A leucine on one of the target's helices stood out at this site: in the starting complex, four binder residues converged on it. The target was a DUF370 domain-containing protein from Clostridia, possibly a single domain of it, and the binder was a 93-residue miniprotein. All structures and binding effects here were computed rather than measured, and they may be mistaken.

Target sequence: MDLLHIGGDAMVDIGEVIAIVSRDTAMRSRDTRRAIDAAIGSGRIRSISDAPEKSYVLMERNGALTVWSSPIAAETLLKRAAGRVCALNE

Starting binder: DLLLSGVLRGSFRTPEGNTVDFVATRDPETGAWEANINVRIADTPDGRQRNLMITLTSAEIERAARAGSEEEVIAAIAREIARFLRHVDLRAQ

Modelled complex:
Amino acid sequence: MDLLHIGGDAMVDIGEVIAIVSRDTAMRSRDTRRAIDAAIGSGRIRSISDAPEKSYVLMERNGALTVWSSPIAAETLLKRAAGRVCALNE
Amino acid sequence: DLLLSGVLRGSFRTPEGNTVDFVATRDPETGAWEANINVRIADTPDGRQRNLMITLTSAEIERAARAGSEEEVIAAIAREIARFLRHVDLRAQ
Repeated sequence: MDLLHIGGDAMVDIGEVIAIVSRDTAMRSRDTRRAIDAAIGSGRIRSISDAPEKSYVLMERNGALTVWSSPIAAETLLKRAAGRVCALNE
Repeated sequence: DLLLSGVLRGSFRTPEGNTVDFVATRDPETGAWEANINVRIADTPDGRQRNLMITLTSAEIERAARAGSEEEVIAAIAREIARFLRHVDLRAQ
């Protein structure tokens, strides 16, 4: 199990990550924001801190979606994930 | 090809009959694929559409890219988009 640090003490299984969405992208795309908000409204969200979120990490486990709201910028998380993806392929 | 442009297009149908078209652009800094997704929803009188934007990063996509197969990369991206879309209520108001 390869872990991705997504802020604070939160570590997630990188193999369960479907997508990462920046907050700015969610604000620019109505349908994307609606999808994120629907996950929040259904109680499928986990918050890392009270700090303003900068990204959302979408996870799938056993067919269920979980969304982490992260104070870390999406580009930073994507760079961390890229390192983990490269390691998996080696 | 992928090293030169980093832009891939594809389309597929969901099990519900929705038509999905996407354009994915590779970010060379992260290796991730920024996907613009258009969904035309089946059996709607107005041809309702949804437009979603997500960034994909997965071992499956990277493996296909390392093998140098554009077709396999497109297929991997399509599969990840399909995984995401299973969790989106496309018919919600």

That leucine was L78, contacted by the binder's T30, A32, T55 and T57. The binder's fourth strand ran alongside a target strand, with T55 pairing backbone to backbone with the target's I20. Its first helix lay near the target's V85 and N89, and its second faced L58, E60 and L65. Each round edited the parent sequence, meaning the best design up to that point.

## Round 1: H87→A

Predicted binding to the target under H87→A was impaired. On the binder's second helix, the histidine had hydrogen-bonded to the target's E60 and packed against E60, A64 and L65. Alanine kept only the L65 contact. A methyl group has neither the reach nor the hydrogen-bond donor of an imidazole, which probably explained the loss. H87 stayed.

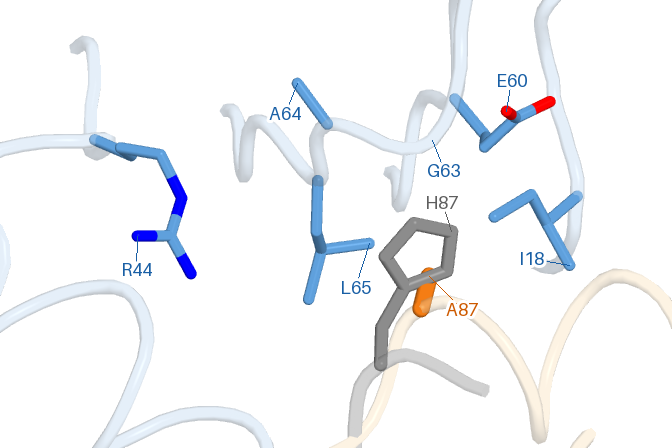
H87→A near the target's E60, A64 and L65, with the old side chain gray, the new one orange and target residues blue. In every panel, a dashed line is a polar contact in that particular model; the text goes by what most predictions agree on, which may be fewer bonds.

## Round 2: T30→W

Introduced into this binder, T30→W was a predicted setback for binding. The loop threonine had rested against the target's L78 and K79, whereas tryptophan touched only K79. The indole was perhaps too bulky to settle beside the leucine, so the larger side chain made fewer contacts. The parent sequence kept T30.

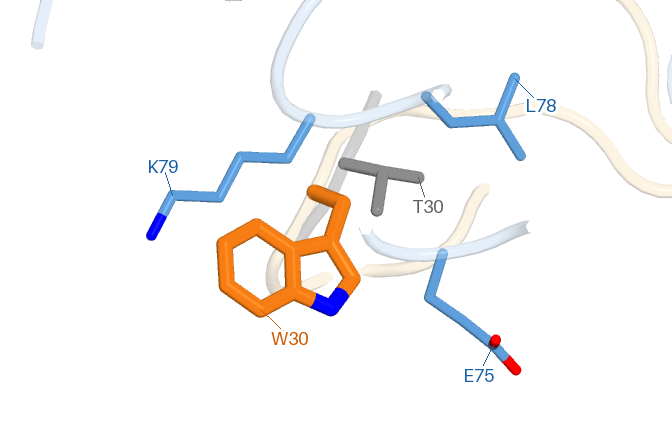
T30→W beside the target's E75, L78 and K79.

## Round 3: L52→F and E80→V

My read on L52→F with E80→V was a gain in predicted affinity. Position 52, on the fourth strand, lay against the target's D31 before and after. On the second helix, E80 had only grazed the target's I18, while valine packed against it, a more natural partner for an isoleucine.

Elsewhere, the binder's T57 gained a backbone hydrogen bond with I18 and contact with I20, and its E29 formed a salt bridge with K79, although H87 stopped packing against E60. Closer strand pairing may have helped, but I could not credit either edit alone. Both were carried forward.

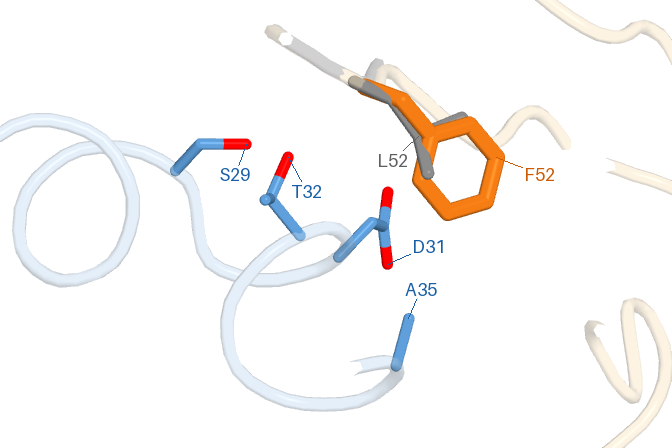
L52→F with the target's S29, D31, T32 and A35.

## Round 4: E29→D and R83→A

With E29→D and R83→A applied, computed binding to the target was reduced. Shortening the binder's loop glutamate broke its salt bridge to K79 while leaving a negative charge near the target's E75. On the second helix, alanine gave up the arginine's packing and salt bridge with E60. Either lost ion pair could have been responsible, and neither edit was kept.

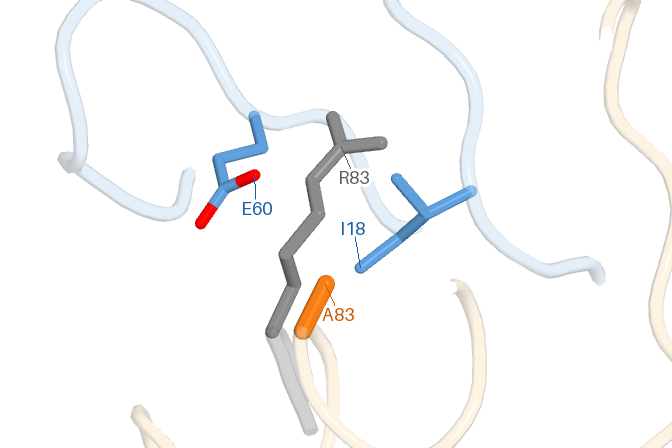
R83→A near the target's I18 and E60.

## Round 5: D21→R

In the D21→R variant, modelled recognition of the target was intact. Neither side chain at this second-strand position made a lasting contact with the target. The binder's R86 lost its salt bridge to E60 at no evident cost, suggesting that this pair was dispensable. The parent sequence was unchanged.

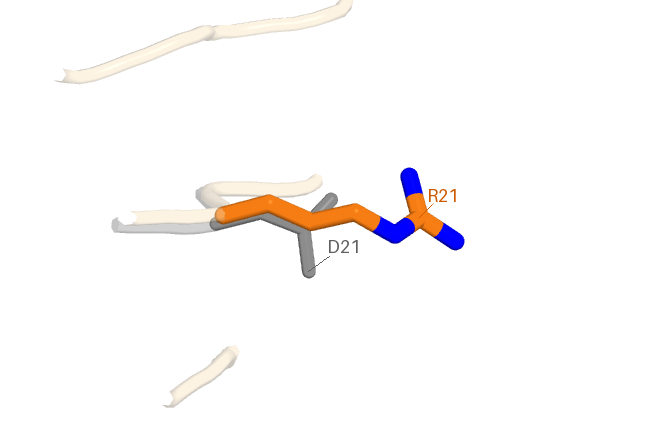
D21→R, with no target residue close enough to be drawn.

## Round 6: T57→V

Predicted binding under T57→V was improved. In the loop after the fourth strand, threonine had touched the target's I20 and L78 while hydrogen-bonding through its backbone to I18. Valine kept that bond and the I20 contact, and exchanged L78 for V17. The two side chains have nearly the same shape, so replacing a hydroxyl with a methyl probably suited these nonpolar surroundings. V57 joined the parent sequence.

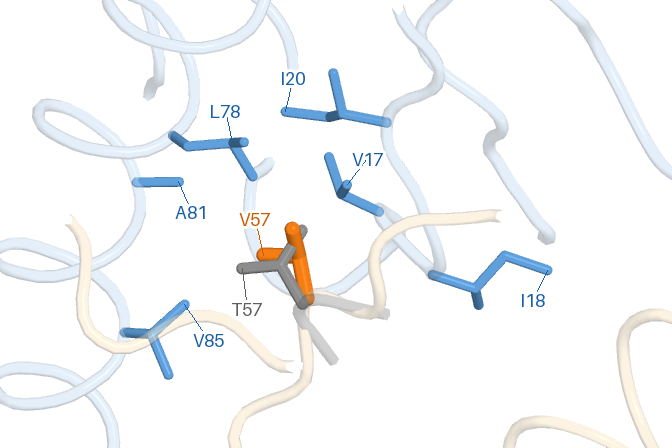
T57→V among the target's V17, I18, I20 and L78.

## Round 7: M53→N and R63→K

Together, M53→N and R63→K were a neutral change for predicted binding. On the fourth strand, asparagine lost the methionine's contact with the target's S29 but retained the backbone hydrogen bond to T32. On the first helix, lysine only brushed the target's N89, as arginine had, and preserved the charge. Neither edit was adopted.

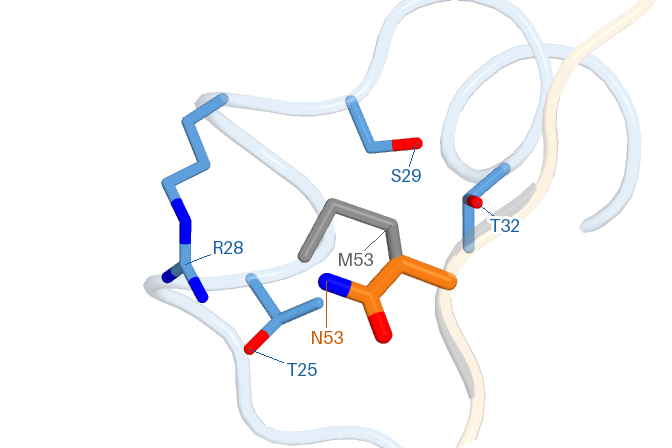
M53→N near the target's T25, R28, S29 and T32.

## Round 8: A32→F

I read A32→F as a probable gain in modelled affinity. By this stage the alanine, on the binder's third strand, scarcely reached the target's L78. Phenylalanine spread across L78, A81, A82 and V85. Two alanines flanked by larger aliphatic residues make a shallow hydrophobic patch on a helix, and the ring apparently filled space that the methyl had left empty. F32 was carried forward.

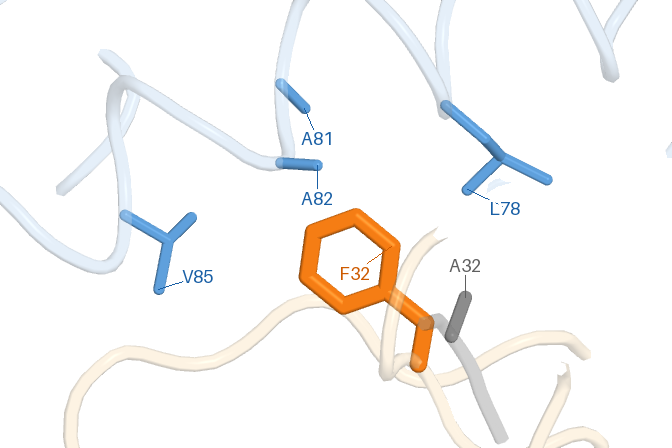
A32→F against the target's L78, A81, A82 and V85.

## Round 9: E72→A

With E72→A applied, predicted binding was maintained. This second-helix position had no persistent target contact as either glutamate or alanine, so removing the charge had little to act on. The parent sequence retained E72.

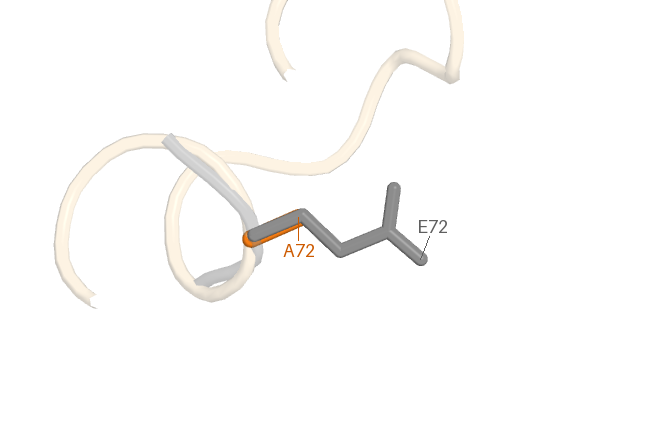
E72→A, with no target residue near enough to show.

## Round 10: M53→E

In the M53→E variant, computed recognition of the target was essentially unchanged. Glutamate kept the backbone hydrogen bond to the target's T32 and added a salt bridge with R28. Surface ion pairs often return little more than the cost of displacing water, which may be why this one brought no clear benefit. M53 remained.

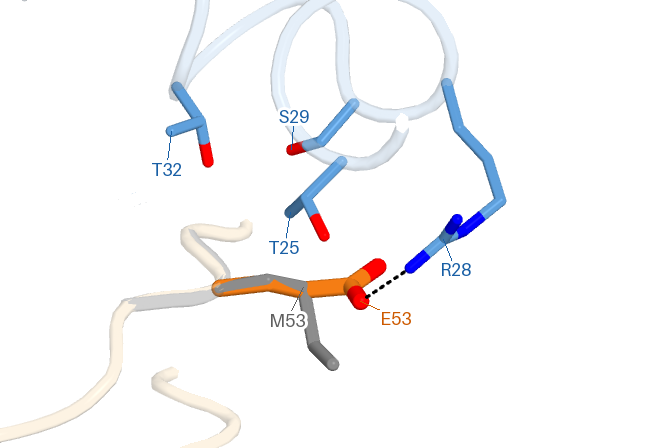
M53→E beside the target's T25, R28, S29 and T32.

## Round 11: M53→E and I54→M

Predicted binding under M53→E with I54→M was impaired. E53 again paired with the target's R28 and bonded to T32, adding contact with T25 and a backbone hydrogen bond to S29. Next door, I54 had packed against A19 and V21, whereas methionine lay against V21 and T32.

The binder also shifted on the target. Its T30 left L78 and hydrogen-bonded to E75, F32 traded A81 for K79, and D27 replaced E29 as the acid near E75. Disturbed packing on that target helix plausibly outweighed the new polar contacts. The pair was discarded.

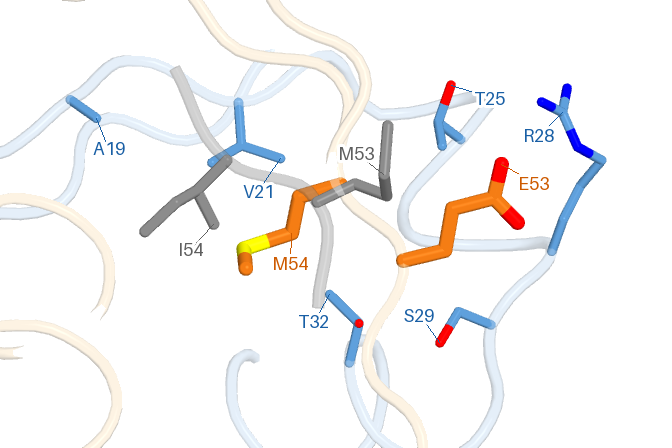
M53→E and I54→M with the target's A19, V21, T25, R28, S29 and T32.

## Round 12: E62→D

Introduced into the first helix, E62→D was neutral for predicted binding. Aspartate still touched the target's V85 and added a hydrogen bond to N89, while the binder's R83 lost its packing against E60. Either acid seemed to fit here, and E62 stayed.

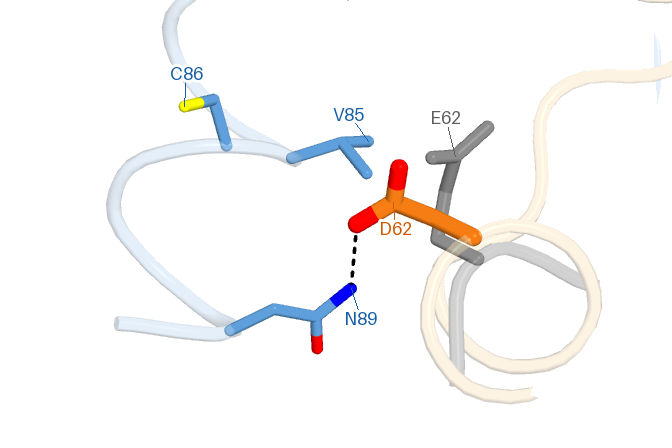
E62→D near the target's V85, C86 and N89.

## Round 13: I54→M

My read on I54→M alone was probably no real difference in computed affinity. Methionine held the contact with the target's A19 but lost V21. Possibly in compensation, the binder's F84 picked up A35 and L65, and H87 reached G63. Since M53→E had also been tolerated alone, the loss in round 11 appeared to arise from the combination. The parent sequence kept I54.

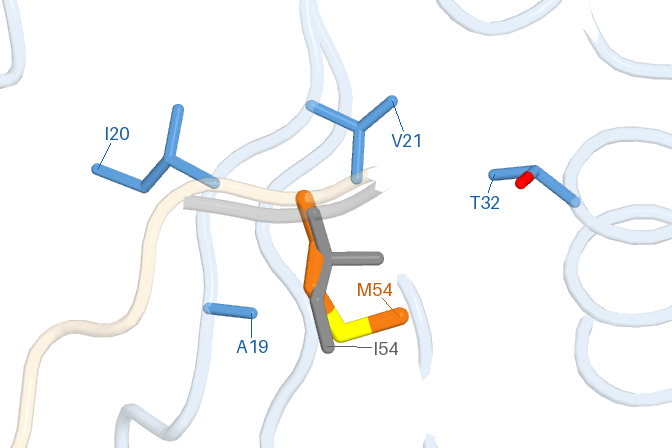
I54→M beside the target's A19, I20, V21 and T32.

## Round 14: F84→N

With F84→N applied, binding was predicted to be maintained. The second-helix phenylalanine had leaned on the target's L58. Asparagine instead lay against I18 and hydrogen-bonded to its backbone. The binder's R83 also gained contact with I18, while E62 lost V85. A polar anchor apparently made up for the lost hydrophobic one, but with no net gain F84 was retained.

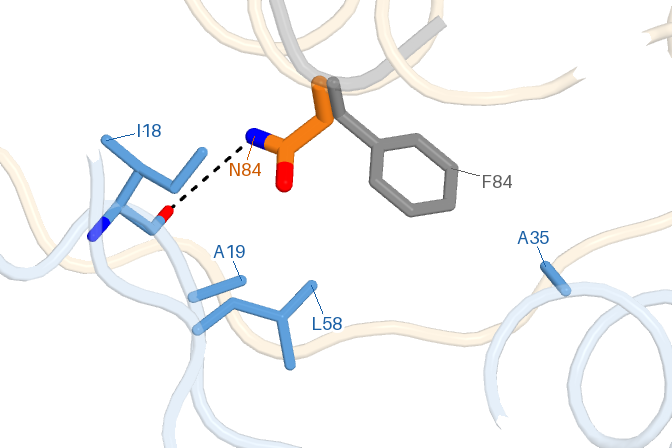
F84→N among the target's I18, A19, A35 and L58.

## Round 15: M53→Q

In the M53→Q variant, predicted recognition was intact. The backbone hydrogen bond to the target's T32 persisted, although the binder's R63 lost contact with N89. Asparagine, glutamate and glutamine had now all preserved that bond, suggesting that position 53 contributed mainly through its main chain. The methionine stayed.

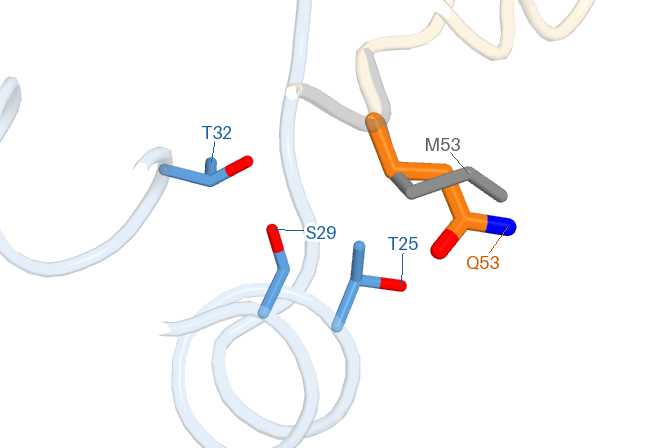
M53→Q near the target's T25, S29 and T32.

## Round 16: R66→N

Modelled binding under R66→N was preserved. The first-helix arginine had rested against the target's N89, which the shorter asparagine hardly reached. That contact, near the target's C-terminus, presumably contributed little. The edit was not carried forward.

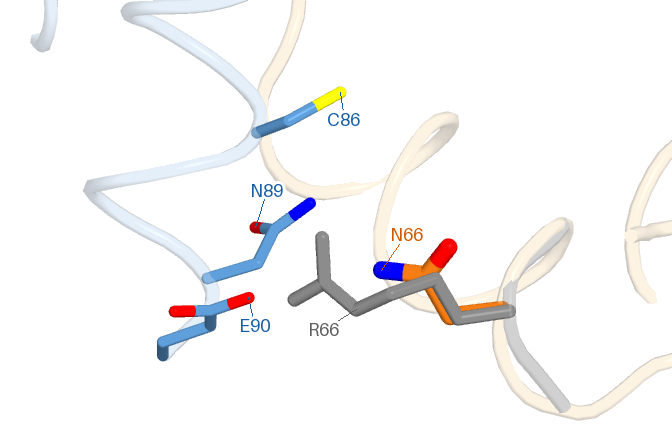
R66→N near the target's C86, N89 and E90.

## Round 17: Q49→F

Introduced into the fourth strand, Q49→F was a neutral change for predicted binding. Glutamine and phenylalanine both merely skimmed the target's D31. Unlike F32, this ring found no hydrophobic surface to cover, and the parent sequence kept Q49.

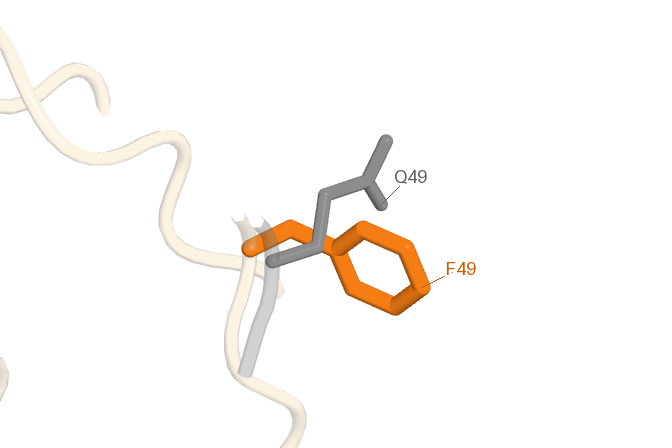
Q49→F, with no target residue within drawing distance.

## Round 18: V57→D

I read V57→D as a large loss in predicted affinity. Valine had packed against the target's V17 and I20 and paired through its backbone with I18. Aspartate lost all of this, only grazing V17, I18 and A19, and the binder's F32 came off A82 and V85.

New salt bridges, from the binder's E34 to R28 and R50 to D31, did not compensate. A carboxylate is costly to bury among aliphatic side chains, consistent with the predicted order here of valine, then threonine, then aspartate. V57 was retained.

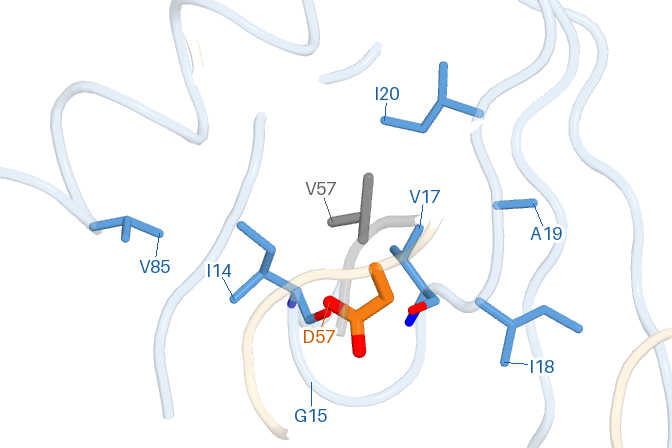
V57→D among the target's V17, I18, A19 and I20.

## What the target wants

The best design was the parent sequence established in round 8, carrying A32→F, L52→F, T57→V and E80→V. Its predicted binding was far better than that of the starting design, and its interface was modelled with confidence.

Final binder: DLLLSGVLRGSFRTPEGNTVDFVATRDPETGFWEANINVRIADTPDGRQRNFMITLVSAEIERAARAGSEEEVIAAIARVIARFLRHVDLRAQ

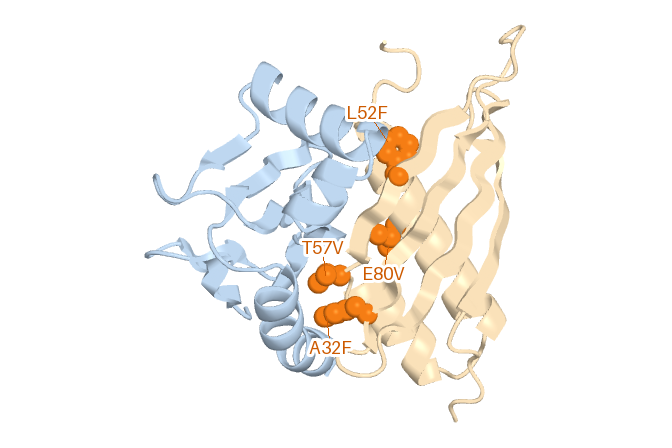
The final complex, with the target pale blue, the binder pale orange and side chains that differ from the start as orange spheres.

The predictions favored backbone pairing from binder positions 55 and 57 to the target's I20 and I18, supported by hydrophobic packing. Position 57 did best with a small nonpolar side chain against V17 and I20, and position 32 with an aromatic ring over L78, A81, A82 and V85. F52 and V80 helped as a pair, though their separate contributions remained unknown.

Around that core, the models preferred a compact threonine at binder position 30 and a histidine at 87 to engage the target's E60. E29 and R83 were best left in place, although they were only tested together. Positions 21, 49, 53, 54, 62, 63, 66, 72 and 84 tolerated the substitutions tried, with the exception of E53 combined with M54.

The predictions argued most strongly against an acid at 57, and also against tryptophan at 30 or trimming H87 to alanine. Extra salt bridges were no substitute for keeping the strands paired and the target's hydrophobic helix face covered.